Biochemist: An arginine sits on a loop of our target, a YbjN domain-containing protein from Niveibacterium, right beside a glutamate. Facing it is a nanobody.

Target: MMSTGYFAREAVTRDTLYEVLDAALMEVEVDGDGDVLVREGIVCYVLLPEPEHDRITLAAQYSFMDDVPHLARLECANRINQEYVLVRAAIDERGKLRFSYHLLLAGGITARQIALSVKRFCAICPQAVAEHAAGLLE

Starting nanobody: QVQLQESGGGLVQPGGSLRLSCAASGSLSRFFAMGWYRQPPGKQREWVATITDDGTIKYADSVKGRFAISRDNAKNTVYLQMNDLKPEDTAVYYCNADKFFLHSWGQGTQVTVSS

Predicted complex (target, then binder):
């Protein structure tokens, strides 16, 4: 039986995330930790942080070429954050460009909001790197 | 969701050594980074050492040359070898695992360096 399209916070699980994204005809997978991801031009993780259970976190990453200095990586992330509203870019402990976006679960969420948010995130990240990281990424 | 449990803390005199262990309930190879943090008495938690999934190791300046982080994926365990311990190393030491900003923390183990 397919989901009705609305979920109270408590009803959002990794299984419901899988079902929603699969019904939206995305290439959805579950990794070895049980985390949901989609392949929609990029690899996007669709995470449900516990014990908080207060949000869905969308996450993706890109690797810089080894010779890109740390300051240039930070400047790249800063420019992306200045230009794009629906993503947050950061340089992680490994020196990678990490994107995130969070969907609050308070008040519930619809299957449509989940699927559209994942599609938009997967479109924004490649656009941001094409514009601000050209020639810097592996 | 992984569970982390630290062990190996204790009381040691200055100049001494301890080896901390962090046992994980699942595979370490799936985390982007594993690390150690510490919280000295009355202070905020501070970073100590990180080992990444590609094998890169980084240390805080205060412990460089004295501490060594390593991991054993077969045992799902991360280690912190602490040598030449000083009173300022006194703290609760926490193991940390990171995947996409989702940090898992252990309960902590007390290290006390005192005469």
């Amino acid at each position: 039986m397919m989901s009705t399209g609305y979920f109270a916070r408590e009803a959002v699980t990794r299984d419901t995330l899988y079902e929603v994204l699969d019904a939206a005809l995305m290439e959805v997978e579950v990794d070895g930790d049980g985390d949901v991801l989609v392949r929609e031009g990029i690899v996007c993780y669709v995470l449900l942080p516990e014990p908080e259970h207060d949000r869905i976190t969308l996450a993706a990453q890109y690797s810089f070429m080894d010779d890109v200095p740390h300051l240039a990586r930070l400047e790249c992330a800063n420019r992306i954050n200045q230009e794009y509203v629906l993503v947050r870019a950061a340089i992680d402990e490994r020196g990678k460009l990490r994107f995130s976006y969070h969907l609050l679960l308070a008040g519930g969420i619809t299957a449509r909001q989940i699927a559209l948010s994942v599609k938009r995130f997967c479109a924004i990240c490649p656009q941001a790197v094409a514009e601000h990281a050209a020639g810097l990424l592996e | 969701q992984v569970q982390l449990q630290e062990s190996g803390g204790g009381l040691v005199q200055p100049g001494g050594s301890l080896r901390l262990s962090c046992a994980a309930s699942g595979s370490l190879s799936r985390f982007f980074a594993m690390g150690w943090y510490r919280q000295p008495p009355g202070k905020q938690r501070e970073w100590v050492a990180t080992i990444t999934d590609d094998g890169t190791i980084k240390y805080a300046d205060s412990v460089k040359g004295r501490f060594a982080i390593s991991r054993d994926n077969a045992k799902n365990t991360v280690y912190l070898q602490m040598n030449d311990l000083k009173p300022e190393d006194t703290a609760v030491y926490y193991c940390n695992a990171d995947k996409f900003f989702l940090h898992s923390w252990g309960q902590g183990t007390q290290v006390t360096v005192s005469s």

Structural biologist: That is target R94, next to E93. The site also includes an acidic patch at D31, D33 and D35, and strands bearing Y45, L47 and R98. Both chains are numbered sequentially, without antibody conventions. Every structure and binding effect here is computed, not measured.

Biochemist: The starting nanobody is our working design. What does F32M/D53N/F101I, with a mutation in each CDR, do to it?

Structural biologist: It is predicted to bind worse, and no reliable pose emerges. Binder F32 lay against target R94, and F101 against target A90 and R98. Binder D53 formed a salt bridge with R94, which neutral asparagine cannot do, though any of these mutations could be responsible.

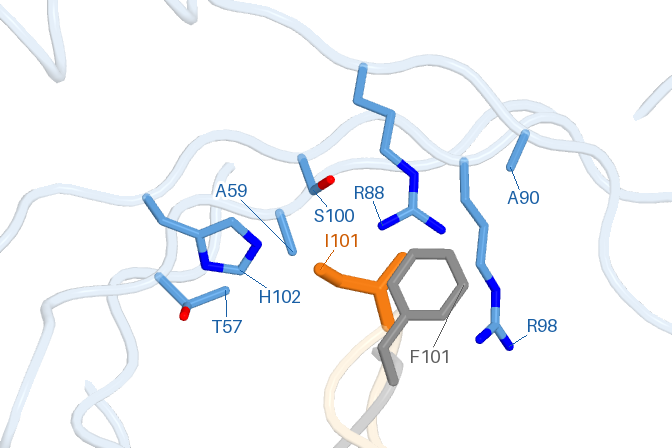
F101I near target A90 and R98, with the old side chain gray, the new one orange and target residues blue. Throughout, dashed lines are the polar contacts of just the one model drawn; the text counts only contacts that most of the models share.

Biochemist: And R30N/K99L, in CDR1 and CDR3?

Structural biologist: That is expected to hurt, leaving the placement uncertain. Binder R30 paired with target D33, and K99 with target D31, D33 and D35. Removing both positive charges probably leaves that patch without a partner.

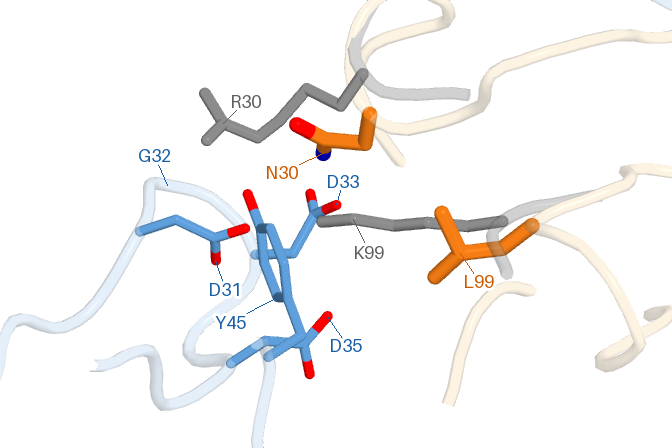
R30N/K99L, overlaid on the earlier pose, near target D31, D33 and D35.

Biochemist: What about R30D with T52N in CDR2?

Structural biologist: It scores about level. Binder D30 trades the salt bridge for hydrogen bonds to the backbone of target G32 and D33, perhaps offsetting repulsion from the nearby aspartates. N52 rests on target R94, as threonine did.

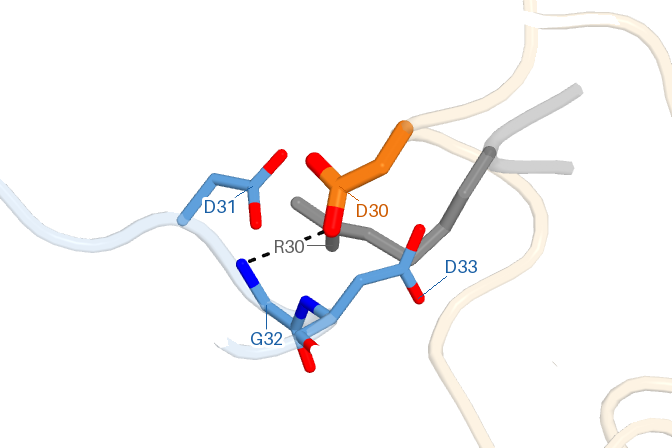
R30D beside target D31, G32 and D33.

Biochemist: How does K99M/F101Y fare?

Structural biologist: It is predicted to impair binding, with no dependable pose. Methionine has roughly lysine's shape but no charge for the target's aspartates. That is a plausible cause, although the added hydroxyl at binder 101 may also matter.

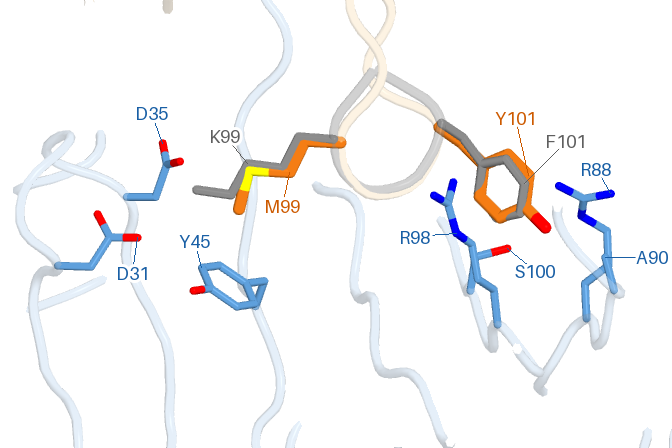
K99M/F101Y near target D31, D35, A90 and R98.

Biochemist: F32P/D53S/L102K?

Structural biologist: This mutant scores below the working design and has no clear placement. Proline constrains CDR1, serine gives up the salt bridge to target R94, and lysine puts a charge where CDR3's leucine covered the nonpolar target L47 and P49.

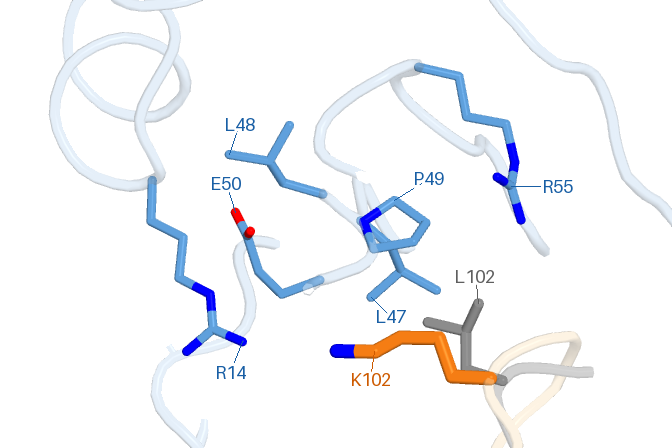
L102K, overlaid on the earlier pose, near target L47 and P49.

Biochemist: What happens with F100Y/F101E, both in CDR3?

Structural biologist: Predicted binding is essentially unchanged. Binder Y100 keeps phenylalanine's seat on target Y45, A59, A60 and Q61, but loses L47 and R98. E101 swaps packing on target A90 and R98 for a salt bridge to R88, while binder R30 loses its bridge to target D33. Gains and losses may cancel.

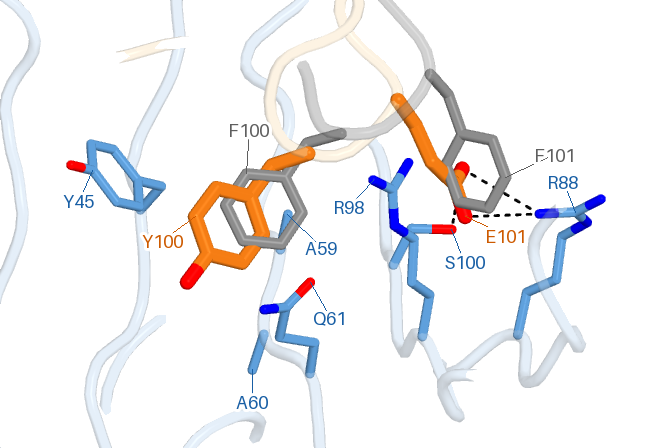
F100Y/F101E with target Y45, Q61, R88 and R98.

Biochemist: And F32H/K99R?

Structural biologist: It is predicted to stabilize the complex and becomes the working design. Binder H32 packs against and hydrogen-bonds to target R94 and R98, where phenylalanine only touched R94. R99 keeps the salt bridges to the acidic patch, though not the packing on target Y45, and binder R30 shifts its bridge from target D33 to D35. The hydrogen bonds may help, but neither mutation appears alone.

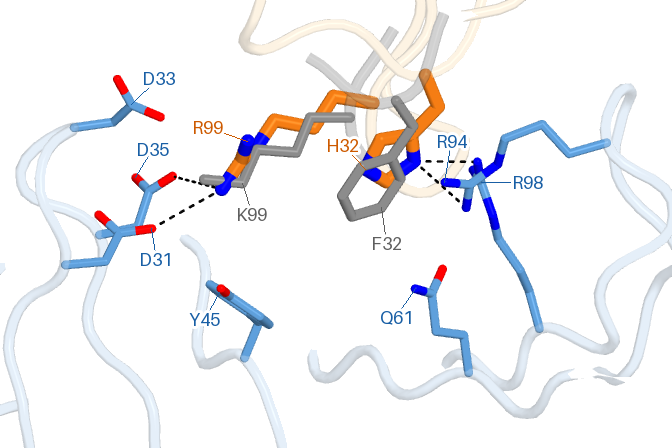
F32H/K99R with target D31, D33, D35, R94 and R98.

Biochemist: From there, what about R30I/A33I/F101S?

Structural biologist: Binding is predicted to worsen, and the pose is unresolved. Isoleucine cannot replace binder R30's bridge to target D35, and in place of CDR1's A33 it might crowd target E93. Serine removes the ring that lay on target A90, D92 and R98.

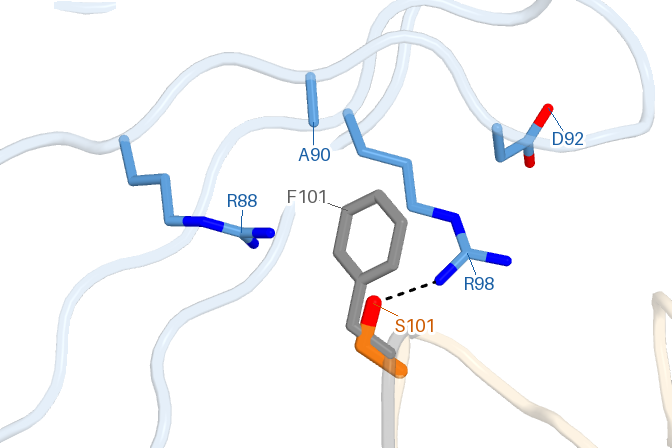
F101S near target A90, D92 and R98.

Biochemist: T50G/D53S/F101L?

Structural biologist: It scores below the working design, without a trustworthy pose. CDR2 loses both the threonine that touched target E93 and the charge that paired with target R94. Leucine's effect at binder 101 cannot be separated from those.

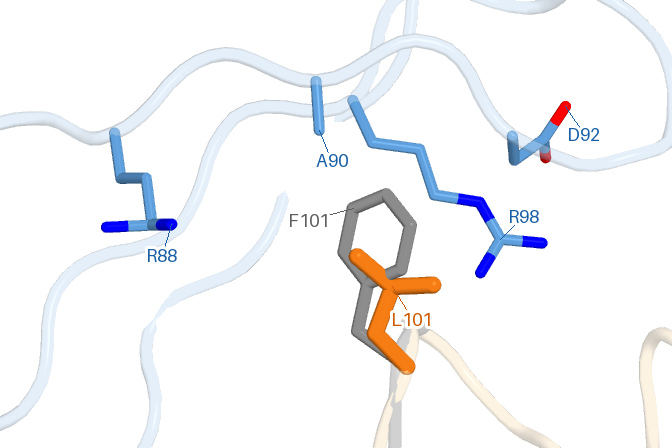
F101L near target A90, D92 and R98.

Biochemist: What does R30Y/F101G do?

Structural biologist: It is expected to help, and both mutations carry forward. Binder Y30 lies on target D33 and D35, hydrogen-bonding to D35 where arginine made a salt bridge. G101 only grazes target R98, which now contacts binder F100 but no longer packs on H32. Binder R99 loses its bridge to target D31, and binder D98 sits close to the like-charged target E93. These mixed changes do not clearly explain the gain.

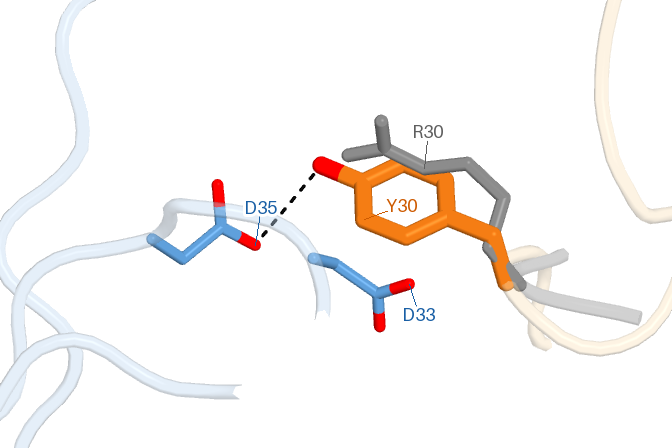
R30Y beside target D33 and D35.

Biochemist: And D53G/L102R?

Structural biologist: That is predicted to destabilize the complex severely, and no convincing pose remains. It removes the acidic partner of target R94 and brings a charge to target L47 and P49. Either could be costly.

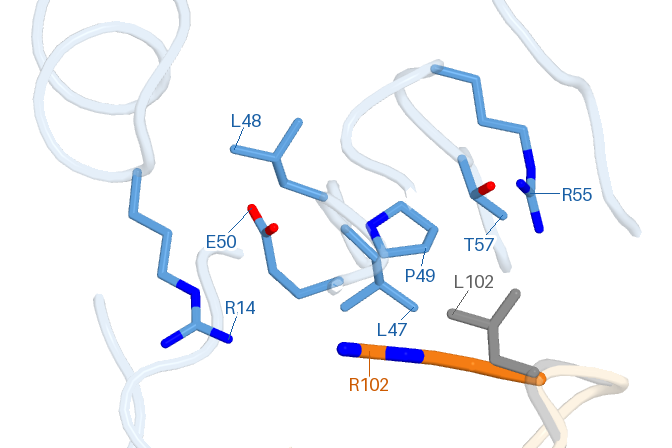
L102R, overlaid on the earlier pose, near target L47 and P49.

Biochemist: How about D53A with D98P in CDR3?

Structural biologist: It scores far below the working design and cannot be placed reliably. Binder D53 paired with target R94, and binder D98 with target R98. Neither replacement offers a charge, and proline may also distort the loop.

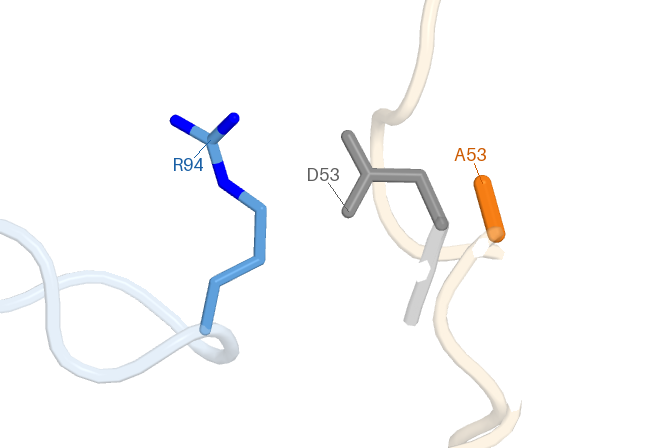
D53A, overlaid on the earlier pose, beside target R94.

Biochemist: A33K/D98F?

Structural biologist: It is expected to hurt badly, with the pose undetermined. Lysine might in principle pair with target E93, but it is much larger than the alanine that fitted there. Phenylalanine forfeits the salt bridge to target R98.

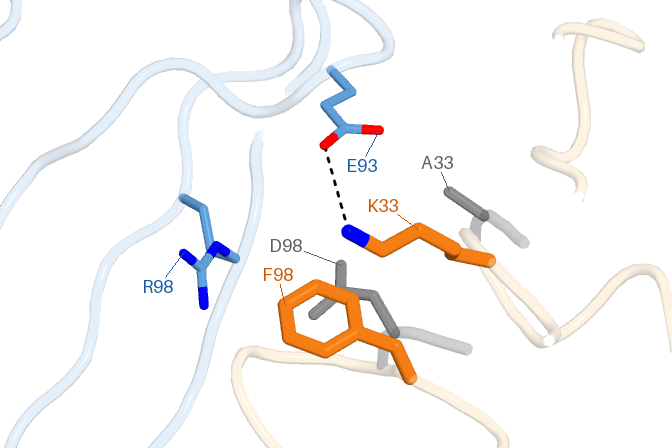
A33K/D98F near target E93 and R98.

Biochemist: What about Y30R/D98E/L102I?

Structural biologist: It scores about the same, so the working design stays. Binder E98 keeps the bridge to target R98 without the repulsion from E93, and I102 adds target T57 to L47 and P49. Binder R30 bridges to target D35 but approaches the positive R14. Binder K58 and R99 gain bridges to target E93 and D31, respectively, yet no net benefit appears.

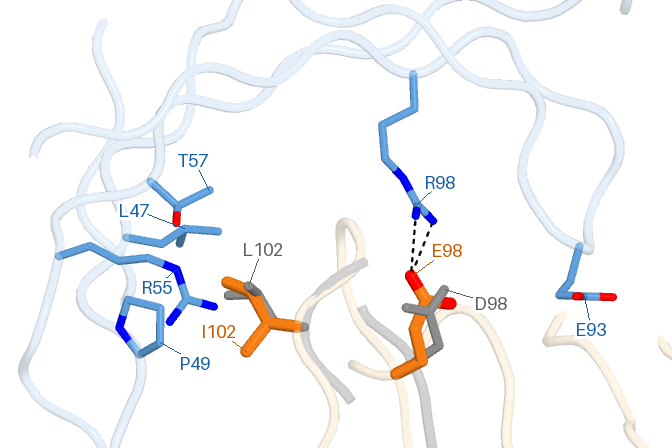
D98E/L102I with target L47, P49, T57, E93 and R98.

Biochemist: And D53E/G101Q?

Structural biologist: This mutant is predicted to bind worse, although it holds a pose. Binder E53 still bridges to target R94. Q101 packs on target R98 and hydrogen-bonds to target S100, while binder F100 loses target A60. That small loss does not clearly account for the drop.

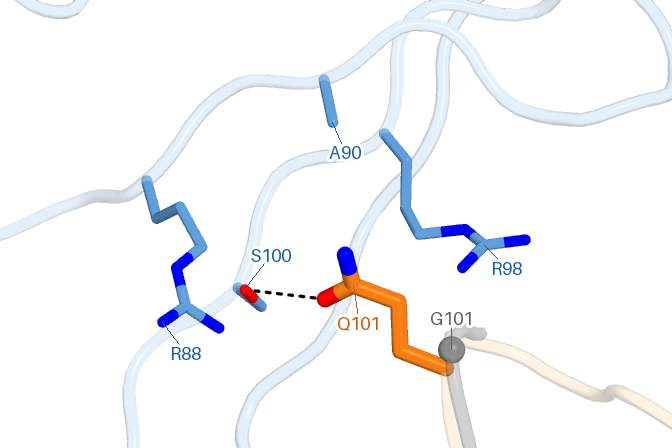
G101Q near target R98 and S100.

Biochemist: D98N/R99N?

Structural biologist: It is predicted to impair binding greatly, and no credible pose is found. Binder D98 paired with target R98, and binder R99 with target D35. Asparagine can hydrogen-bond, but that apparently cannot replace both charges.

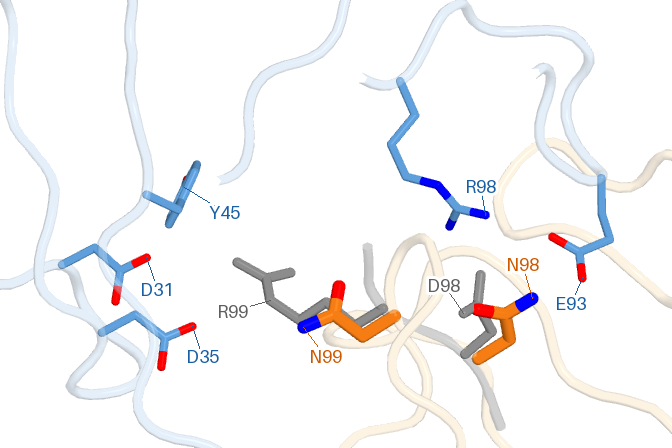
D98N/R99N, overlaid on the earlier pose, near target D35 and R98.

Biochemist: What about T52I/K58F in CDR2, together with L102I?

Structural biologist: It scores above the working design and replaces it. Binder I52 keeps threonine's contacts with target E93 and R94, offering more nonpolar surface. F58 only brushes E93, giving up lysine's backbone hydrogen bond, and binder F100 loses target R98. I102 again reaches target T57. Better packing may explain the gain, but L102I also appeared in a neutral mutant, so credit remains uncertain.

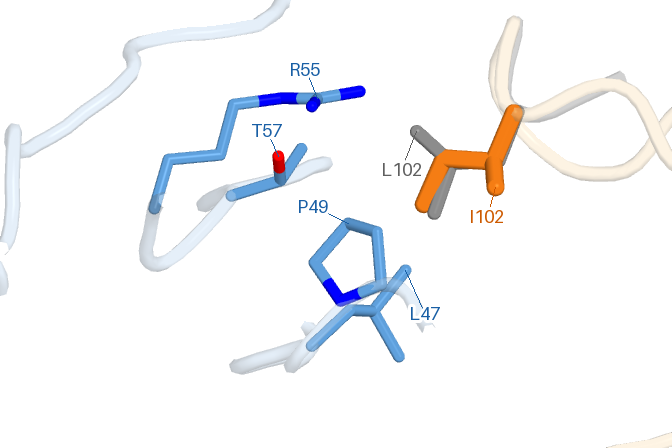
L102I with target L47, P49 and T57.

Biochemist: And Y30L/I102R?

Structural biologist: Predicted binding is far worse, with no settled pose. Leucine cannot make tyrosine's hydrogen bond to target D35, and arginine again places a charge against target L47 and P49.

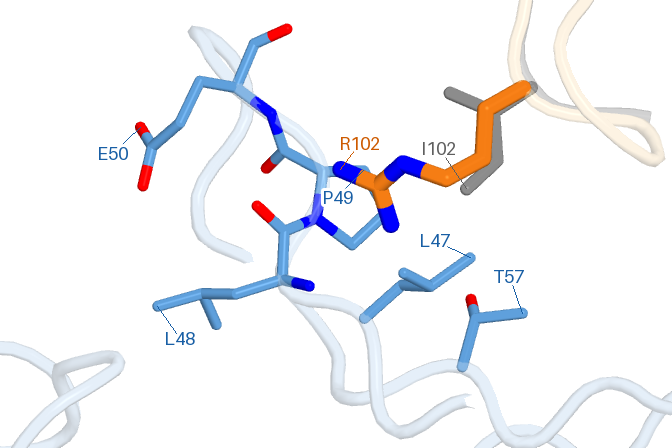
I102R, overlaid on the earlier pose, near target L47, P49 and T57.

Biochemist: Which design comes out best overall?

Structural biologist: The one carrying R30Y/F32H/T52I/K58F/K99R/F101G/L102I. It is predicted to bind far better than the start, with moderate confidence in its interface.

Final nanobody: QVQLQESGGGLVQPGGSLRLSCAASGSLSYFHAMGWYRQPPGKQREWVATIIDDGTIFYADSVKGRFAISRDNAKNTVYLQMNDLKPEDTAVYYCNADRFGIHSWGQGTQVTVSS

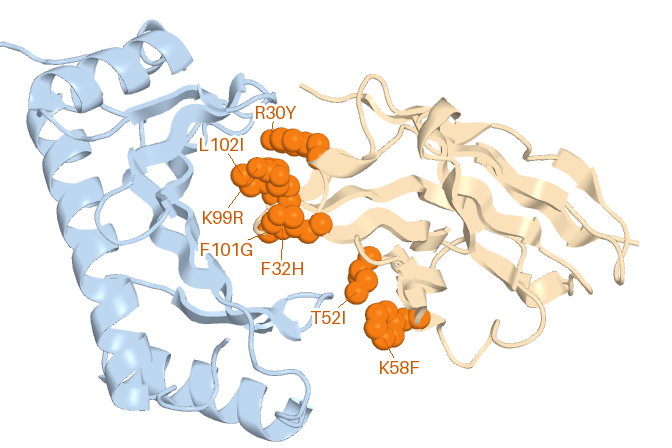
The final complex, with the target pale blue, the binder pale orange and side chains that differ from the start as orange spheres.

Biochemist: So what does this target want from a binder?

Structural biologist: The predictions favor matched charges around a nonpolar center. That means acidic side chains at binder 53 and 98 for target R94 and R98, and a positive one at binder 99 for the aspartate patch. Binder 100 suits an aromatic ring on target Y45, A59, A60 and Q61, and binder 102 a branched nonpolar side chain on target L47 and P49.

At the edges, the best design uses Y30 to hydrogen-bond with target D35, H32 to do so with target R94, and A33 and I52 to pack on target E93. Binder 101 needs no ring, and glycine serves there.

The predictions argue against neutralizing binder 53, 98 or 99, putting a positive charge at 102, enlarging 33, or using an aliphatic side chain at 30. Every mutant combined several mutations, so these preferences are inferences from recurring patterns.